# Substitutions in a minibinder against a Nevskiales beta-lactamase hydrolase domain-containing protein

The target was a beta-lactamase hydrolase domain-containing protein from Nevskiales.

Target sequence: MLQSLELPNEMRVSDTMLSAGQPDGMQFRQAADAGVQHVINLRPLQEQGEDESSLVEELGMRYHHLPIAGPQDLNADTVRMLDGLLSEIGSAPTVFHCASGNRVGAMLALRAAWHQGMDSDAALALGRQSGLTKMEPLVREILDSTPPAA

Starting binder sequence: SEEEARREAVRRRRRRLEEYRRLAEEEPSSEAAAADNLFVALFFLRQLRRLRGEEARELFRFAKEYFRKHQANFPPEVRELFR

The two are predicted to dock like this:
Amino acid sequence: MLQSLELPNEMRVSDTMLSAGQPDGMQFRQAADAGVQHVINLRPLQEQGEDESSLVEELGMRYHHLPIAGPQDLNADTVRMLDGLLSEIGSAPTVFHCASGNRVGAMLALRAAWHQGMDSDAALALGRQSGLTKMEPLVREILDSTPPAA
Amino acid sequence: SEEEARREAVRRRRRRLEEYRRLAEEEPSSEAAAADNLFVALFFLRQLRRLRGEEARELFRFAKEYFRKHQANFPPEVRELFR
Repeated sequence: MLQSLELPNEMRVSDTMLSAGQPDGMQFRQAADAGVQHVINLRPLQEQGEDESSLVEELGMRYHHLPIAGPQDLNADTVRMLDGLLSEIGSAPTVFHCASGNRVGAMLALRAAWHQGMDSDAALALGRQSGLTKMEPLVREILDSTPPAA
Repeated sequence: SEEEARREAVRRRRRRLEEYRRLAEEEPSSEAAAADNLFVALFFLRQLRRLRGEEARELFRFAKEYFRKHQANFPPEVRELFR
């Protein structure tokens, strides 16, 4: 079981996954020391201004970058890429972050609806457990206007 | 009835507009809050393409006022949307 790392806005997604806002360098080191093997970052490079991948990889973790810059990036293709990535990671200990955790929760809610068969209310509840707060009305609007893919 | 469904859709959109207006008027307390507010502002702008009539004009006024108050926090591509 991956222990709490006291990351910004940290939420427990599962026994092996924490969602969060932006960790700093010491927090990434603490994550590596705790046995985290994967970092998924949704922040585009122009939003961060730093090369997070070099730090994460130097600490022995695998870095996965799936930039979500605006609402147009909350779509079937990006959610499918996330779903595939999470299937490959399996139960390996993972930190899944953006700036505040909101985009993490949004992507997990959309994945729950579009790939795990959850109805909108259940998907949004999963999103809230995973960092979705201010962006929940946006995700609900997307779910209301986009039927699940077959 | 169709009339009741239409009235409920209008009320739901009005509540959403009020919520987004409130978020647009919030002073961001951190870089993370500013990023969230930007994401929400972009969502407001995207909704303008889908709205007609008074709702579109009302949402555009909210988005324009939010941008005027916080424009230093936005990258150039967002600033172009309000020119």

All structures and binding effects here were computed, and none was measured experimentally.

## Trial 1: p.Glu19Ala, p.Asp36Asn and p.Arg50Gln

With p.Glu19Ala, p.Asp36Asn and p.Arg50Gln, predicted binding dropped below that of the starting design. The binder's Glu19 had rested on target Pro137, Asp36 had hydrogen-bonded to target Ser100 and Asn102, and Arg50 had formed a salt bridge with target Glu141. The variant could not be placed reliably. Removing these charges may have weakened the polar contacts, but no single substitution could be blamed.

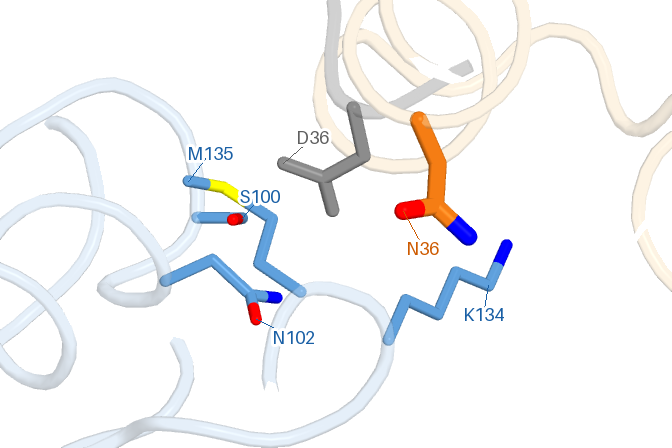
The p.Asp36Asn site, overlaid on the earlier pose, with the old side chain gray, the new one orange, and target Ser100, Asn102, Lys134 and Met135 blue. These views use one predicted model apiece and draw its polar contacts as dashes; the text follows the consensus of the predictions, so the two can differ.

## Trial 2: p.Val40Arg

The p.Val40Arg variant was a weaker predicted binder than the running best, still the starting design. Val40, in binder helix 2, had only grazed target Lys134, and the variant had no trustworthy pose. A long, positive arginine plausibly crowded the site or was repelled by that lysine.

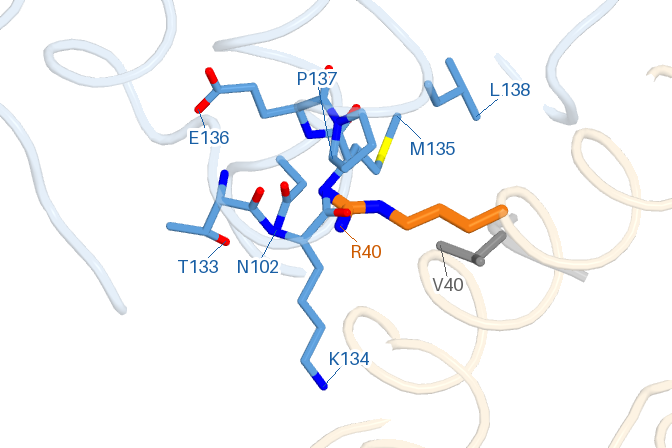
The p.Val40Arg site on the earlier pose, near target Lys134, Met135 and Leu138.

## Trial 3: p.Phe43Met and p.Gln47Tyr

Predicted affinity with p.Phe43Met and p.Gln47Tyr was compromised. In binder helix 2, Phe43 had lain against target Pro71, Leu138 and Glu141, while Gln47 had hydrogen-bonded to that glutamate. The new contacts were uncertain, so the cause could have been the ring removed at 43, the ring added at 47, or both.

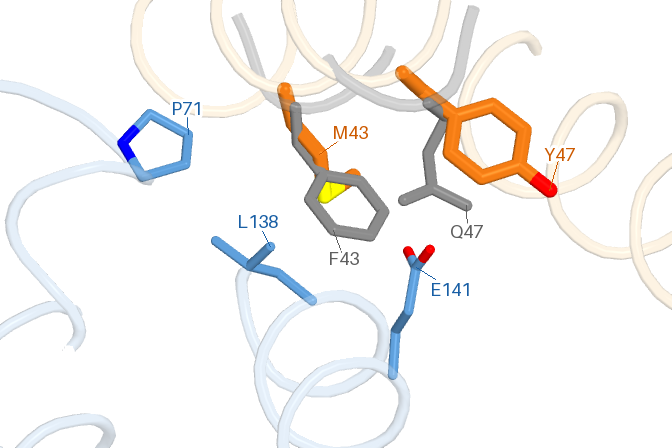
The p.Phe43Met and p.Gln47Tyr sites with target Pro71, Leu138 and Glu141.

## Trial 4: p.Arg13Glu and p.Leu23Arg

With p.Arg13Glu and p.Leu23Arg, the design was predicted to rank above the running best, and both helix 1 substitutions were carried forward. Binder Arg23 kept leucine's contact with target Lys134 and added a hydrogen bond to the backbone of target Thr133. Binder Arg13 had lacked a steady partner, and Glu13 sat near the like charge of target Glu141, hardly an obvious benefit.

Elsewhere, binder Tyr20 and Glu27 settled against target Lys134 and binder Arg16 against target Pro137. This closer fit may have outweighed the lost links from binder Glu26 and Asp36 to target Lys134 and Asn102, respectively.

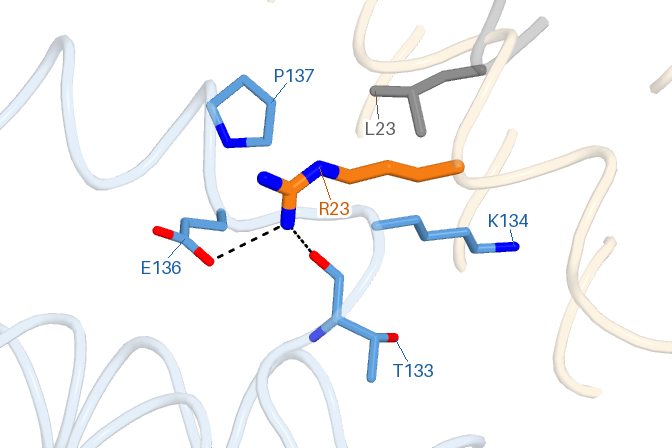
The p.Leu23Arg site, with the old binder laid onto the new pose, beside target Thr133, Lys134 and Pro137.

## Trial 5: p.Ala35Lys and p.Phe39Tyr

Applied together, p.Ala35Lys and p.Phe39Tyr were predicted to be detrimental to binding and were dropped. Binder Phe39 had filled a largely nonpolar pocket formed by target Ile68, Ala69, Gly70, Pro71, Leu74, Arg103, Met135 and Leu138. Binder Ala35 had lightly brushed target Glu47, Ala99 and Arg103. No dependable pose emerged, but burying a hydroxyl or placing lysine near that arginine could each have been costly.

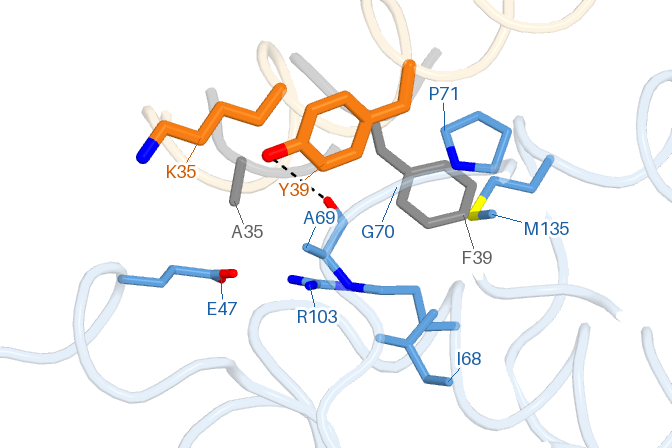
The p.Phe39Tyr and p.Ala35Lys sites with target Glu47, Pro71, Arg103 and Met135.

## Trial 6: p.Arg23Leu and p.Phe74Leu

The variant with p.Arg23Leu and p.Phe74Leu showed a computed gain in affinity and became the running best. The binder's restored Leu23 gave up the bond to target Thr133 but touched both Lys134 and Pro137, whose aliphatic carbons suit a leucine. Binder loop position 74 had no steady target contact before or after.

Binder Arg16 and Phe43 also reached target Arg140 and Ile142, respectively, and the backbone of binder Ala33 hydrogen-bonded to target Lys134. An indirect effect of Leu74 was possible, so Leu23 could not take sole credit.

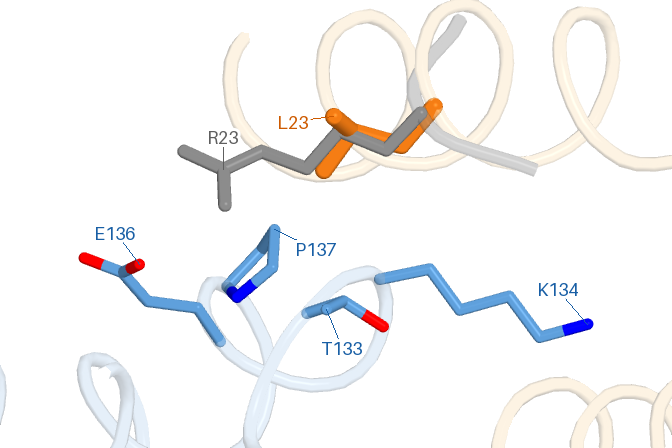
The p.Arg23Leu site with target Thr133, Lys134, Glu136 and Pro137.

## Trial 7: p.Arg16Leu, p.Asp36Tyr and p.Phe39Met

When p.Arg16Leu, p.Asp36Tyr and p.Phe39Met were tried, modeled binding fell sharply, and the set was discarded. Binder Arg16 had formed salt bridges with target Glu141 and Asp144, which leucine cannot make. Binder Asp36 had bonded to target Ser100 and Asn102, and binder Phe39 had occupied the pocket. With several anchors changed and no reliable pose, the cause stayed unresolved.

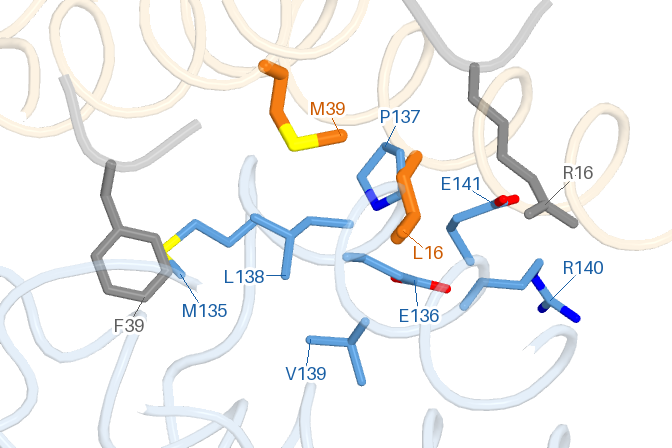
The p.Phe39Met and p.Arg16Leu sites on the earlier pose, with target Met135, Pro137, Arg140 and Glu141.

## Trial 8: p.Phe39Met

The p.Phe39Met variant was a stronger predicted binder than the running best and replaced it. Binder Met39 retained contact with target Gly70, Pro71, Leu74, Arg103 and Met135 but lost Ile68, Ala69 and Leu138. The smaller footprint did not explain the gain, though a flexible side chain may have fitted more easily. The result pointed to p.Arg16Leu, p.Asp36Tyr or both as the trouble in trial 7.

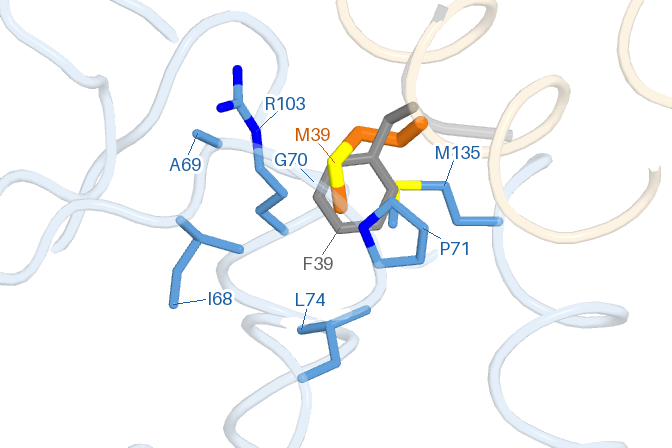
The p.Phe39Met site among target Gly70, Pro71, Leu74, Arg103 and Met135.

## Trial 9: p.Leu38Ala and p.Gln47Leu

Computed affinity improved with p.Leu38Ala and p.Gln47Leu, and both were kept. Binder position 38 had no steady contact in either form. Binder Leu47 exchanged glutamine's hydrogen bond to target Glu141 for packing against the same residue, and binder Phe44 gained contact with target Leu138. Better nonpolar packing along helix 2 was a plausible cause, although neither substitution was tested alone.

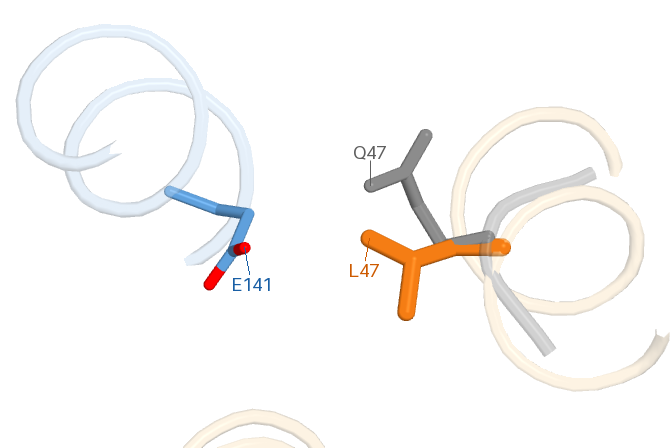
The p.Gln47Leu site beside target Glu141.

## Trial 10: p.Val40Ile and p.Leu47Phe

With p.Val40Ile and p.Leu47Phe, the design was expected to rank far below the running best, which stood. Binder Val40 had touched target Met135, and Ile40 additionally reached Lys134 and Leu138. Binder Phe47 still met target Glu141, but binder Phe44 lost target Leu138. The larger side chains may have disturbed a snug fit despite adding contacts of their own.

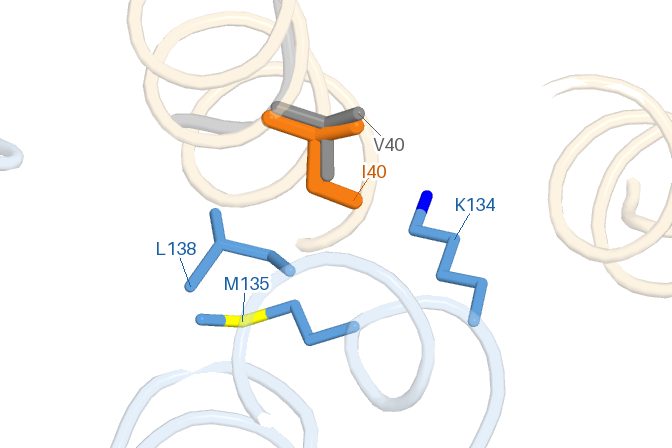
The p.Val40Ile site with target Lys134, Met135 and Leu138.

## Trial 11: p.Arg16Lys and p.Phe44Tyr

Together, p.Arg16Lys and p.Phe44Tyr were predicted to be strongly detrimental to binding and were not kept. Binder Arg16 had paired with target Glu141 and Asp144, while binder Phe44 had covered target Pro137 and Leu138. The variant's placement was uncertain. Lysine lacks arginine's broad hydrogen-bonding head, and tyrosine brings a hydroxyl to a nonpolar patch, so either conservative-looking substitution could have mattered.

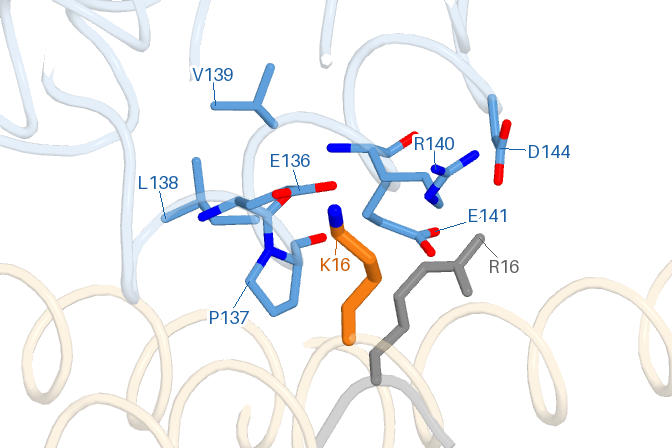
The p.Arg16Lys site on the earlier pose, with target Pro137, Arg140, Glu141 and Asp144.

## Trial 12: p.Glu19Phe, p.Ala24Val and p.Asp36Tyr

The variant with p.Glu19Phe, p.Ala24Val and p.Asp36Tyr showed a large computed loss in affinity and was set aside. Binder Glu19 had leaned on target Pro137, binder Ala24 had skimmed target Lys134, and binder Asp36 had bonded to target Ser100 and Asn102. No convincing pose was found. As in trial 7, replacing a compact carboxylate with bulky tyrosine was a reasonable but unproven suspect.

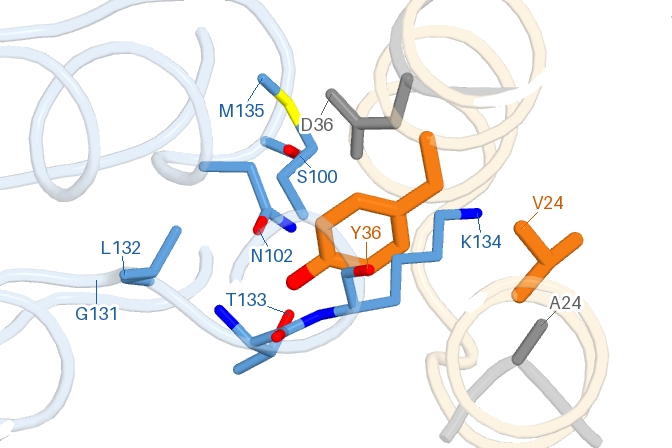
The p.Asp36Tyr and p.Ala24Val sites on the earlier pose, with target Ser100, Asn102, Lys134 and Met135.

## Trial 13: p.Glu13Lys, p.Asn37Asp and p.Met39Phe

When p.Glu13Lys, p.Asn37Asp and p.Met39Phe were tried, modeled binding rose, and all three entered the running best. Binder Lys13 had no steady partner but removed a negative charge near target Glu141. Binder Asp37 turned a hydrogen bond with target Lys134 into a salt bridge, and binder Phe39 regained target Ile68, Ala69, Leu74 and Leu138.

Binder Glu19, Ser29 and Ala35 picked up target Arg140, Lys134 and Glu47, respectively, while binder Arg12 and Arg16 lost their bridges to target Glu141. Since methionine had beaten phenylalanine in trial 8, the charge changes may have driven this gain, but they were not isolated.

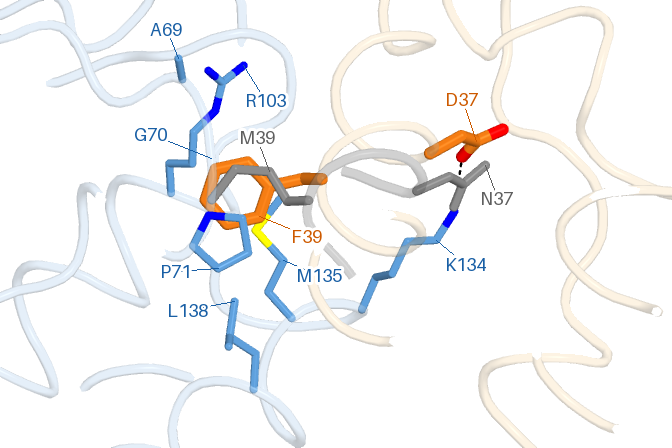
The p.Met39Phe and p.Asn37Asp sites with target Pro71, Arg103, Lys134, Met135 and Leu138.

## Trial 14: p.Ala33Ser and p.Arg46Glu

The variant with p.Ala33Ser and p.Arg46Glu was a far weaker predicted binder than the running best and was dropped. Binder loop position 33 stayed in marginal contact with target Ser100. Binder Arg46 had formed a salt bridge with target Glu141, whereas Glu46 found no steady partner. Reversing the charge opposite an acidic residue seemed the likelier cause.

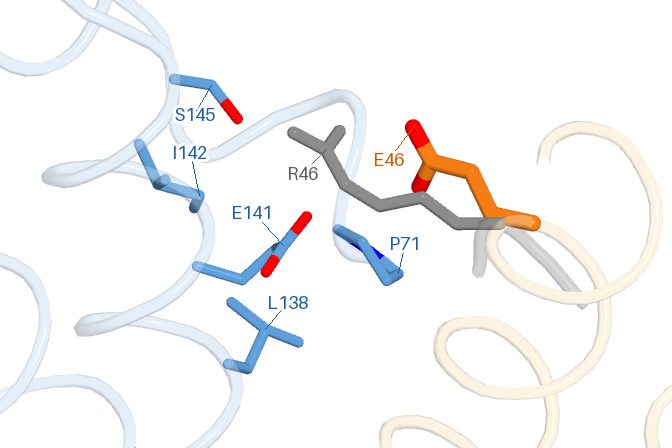
The p.Arg46Glu site with target Pro71, Leu138, Glu141 and Ile142.

## Trial 15: p.Leu42Phe and p.Arg46Asn

Predicted affinity with p.Leu42Phe and p.Arg46Asn was reduced, leaving the running best unchanged. Binder Phe42 lay against target Pro71 as leucine had. Binder Asn46 lost the bridge to target Glu141 and scarcely reached Pro71. The milder loss than in trial 14 was consistent with charge removal costing less than reversal, though both trials included a second substitution.

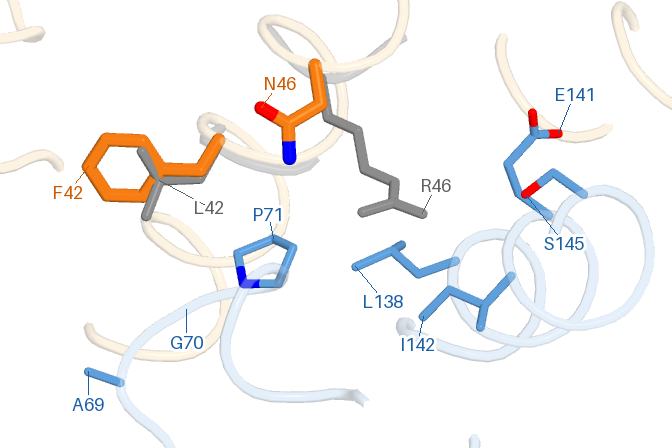
The p.Arg46Asn and p.Leu42Phe sites with target Gly70, Pro71, Leu138 and Glu141.

## Trial 16: p.Leu47Phe

With p.Leu47Phe alone, the binder was predicted to rank far below the running best, so leucine stayed. Binder Leu47 had rested against target Glu141, but Phe47 held no steady contact and the pose shifted. Binder Arg12 and Lys13 now paired with that glutamate, while binder Glu19 lost target Arg140, and binder Ser29 and Val40 lost target Lys134. The ring apparently fitted poorly, which might also have accounted for trial 10.

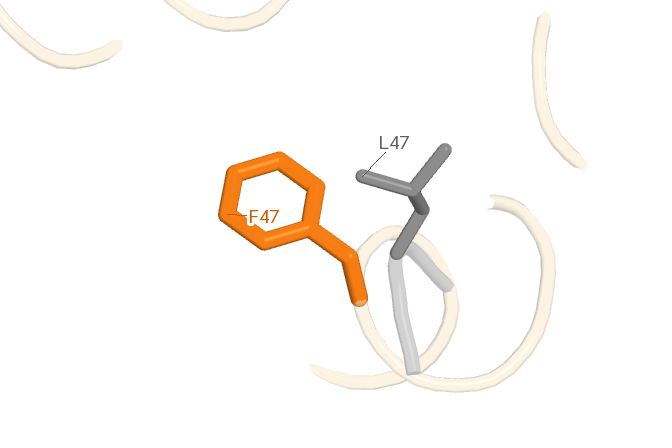
The p.Leu47Phe site, with the old binder laid onto the new pose.

## Trial 17: p.Ser29Ala and p.Phe39Tyr

Applied to this binder, p.Ser29Ala and p.Phe39Tyr were predicted to harm binding severely, and neither was retained. Binder Ala29 lost serine's hydrogen bond to target Lys134. Binder Tyr39 bonded to target Glu47, Arg103 and the Ala69 backbone, but gave up Ile68, Pro71, Leu74, Met135 and Leu138. Binder Arg46 also lost its bridge to target Glu141. The hydroxyl may have drawn the ring toward polar partners at the expense of burial.

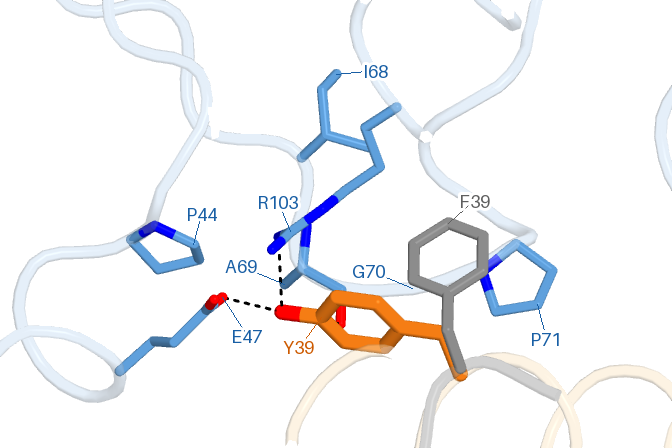
The p.Phe39Tyr site with target Glu47, Ala69, Gly70 and Arg103.

## Trial 18: p.Phe39Leu

The p.Phe39Leu variant showed essentially no change in computed affinity, and the running best kept phenylalanine. Binder Leu39 touched a smaller part of the pocket, at target Ala69, Gly70, Arg103 and Met135, while binder Asp36 regained a hydrogen bond to target Asn102. Together with trial 8, this suggested that nonpolar character mattered more here than an aromatic ring.

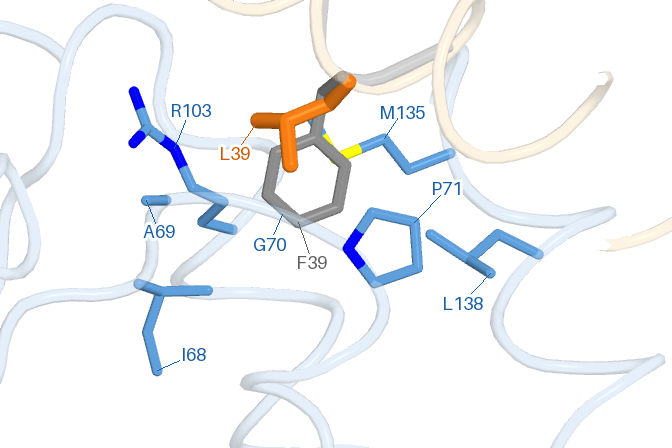
The p.Phe39Leu site with target Ala69, Gly70, Arg103 and Met135.

## Trial 19: p.Asp36Ala and p.Phe43Leu

When p.Asp36Ala and p.Phe43Leu were tried, modeled binding dropped steeply, and both were rejected. Binder Asp36 had hydrogen-bonded to target Ser100 and touched Met135, while binder Phe43 had spanned target Pro137, Leu138 and Glu141. The variant could not be positioned with confidence. Shrinking either side chain may have removed an anchor.

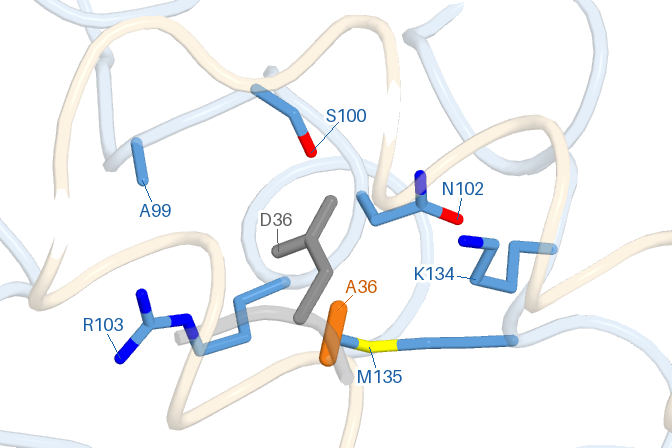
The p.Asp36Ala site on the earlier pose, with target Ser100, Asn102, Lys134 and Met135.

## The resulting design and what the predictions favored

The overall best came from trial 13 and was predicted to bind far better than the start, with a confidently modeled interface. Its net substitutions were p.Arg13Lys, p.Asn37Asp, p.Leu38Ala, p.Gln47Leu and p.Phe74Leu.

Final binder sequence: SEEEARREAVRRKRRRLEEYRRLAEEEPSSEAAAADDAFVALFFLRLLRRLRGEEARELFRFAKEYFRKHQANLPPEVRELFR

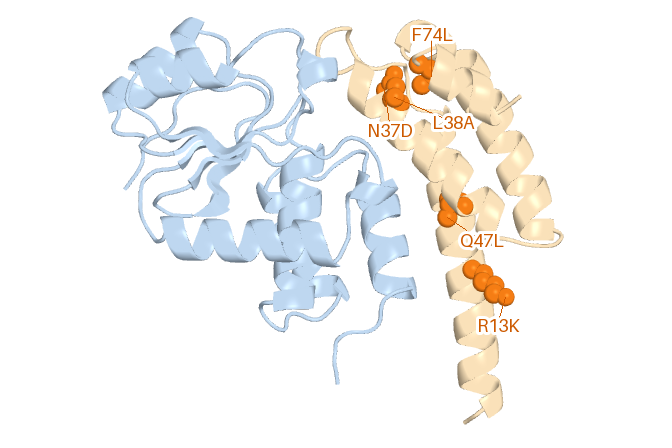
The whole final complex, with the target pale blue, the binder pale orange and side chains that differ from the start as orange spheres.

The predictions favored a nonpolar center on binder helix 2. Position 39 accepted phenylalanine, methionine or leucine in the pocket around target Gly70, Arg103 and Met135. Beside it, binder Leu42 covered target Pro71, and binder Phe43 covered target Pro137 and Leu138. From helix 1, Tyr20 and Leu23 also met target Pro137.

Around that center, the favored design matched the target's polar groups. Binder Arg46 and Arg50 paired with target Glu141, binder Arg16 with target Asp144, and binder Glu19 with target Arg140. Binder Glu26, Ser29 and Asp37 surrounded target Lys134, and binder Asp36 bonded to target Ser100.

The clearest things to avoid, each tested alone, were arginine at binder position 40 and phenylalanine at 47, where valine and leucine fared better. The predictions also disfavored every variant with tyrosine at 39 or a replacement of binder Arg16, Asp36, Phe43 or Arg46, although those substitutions always came with others.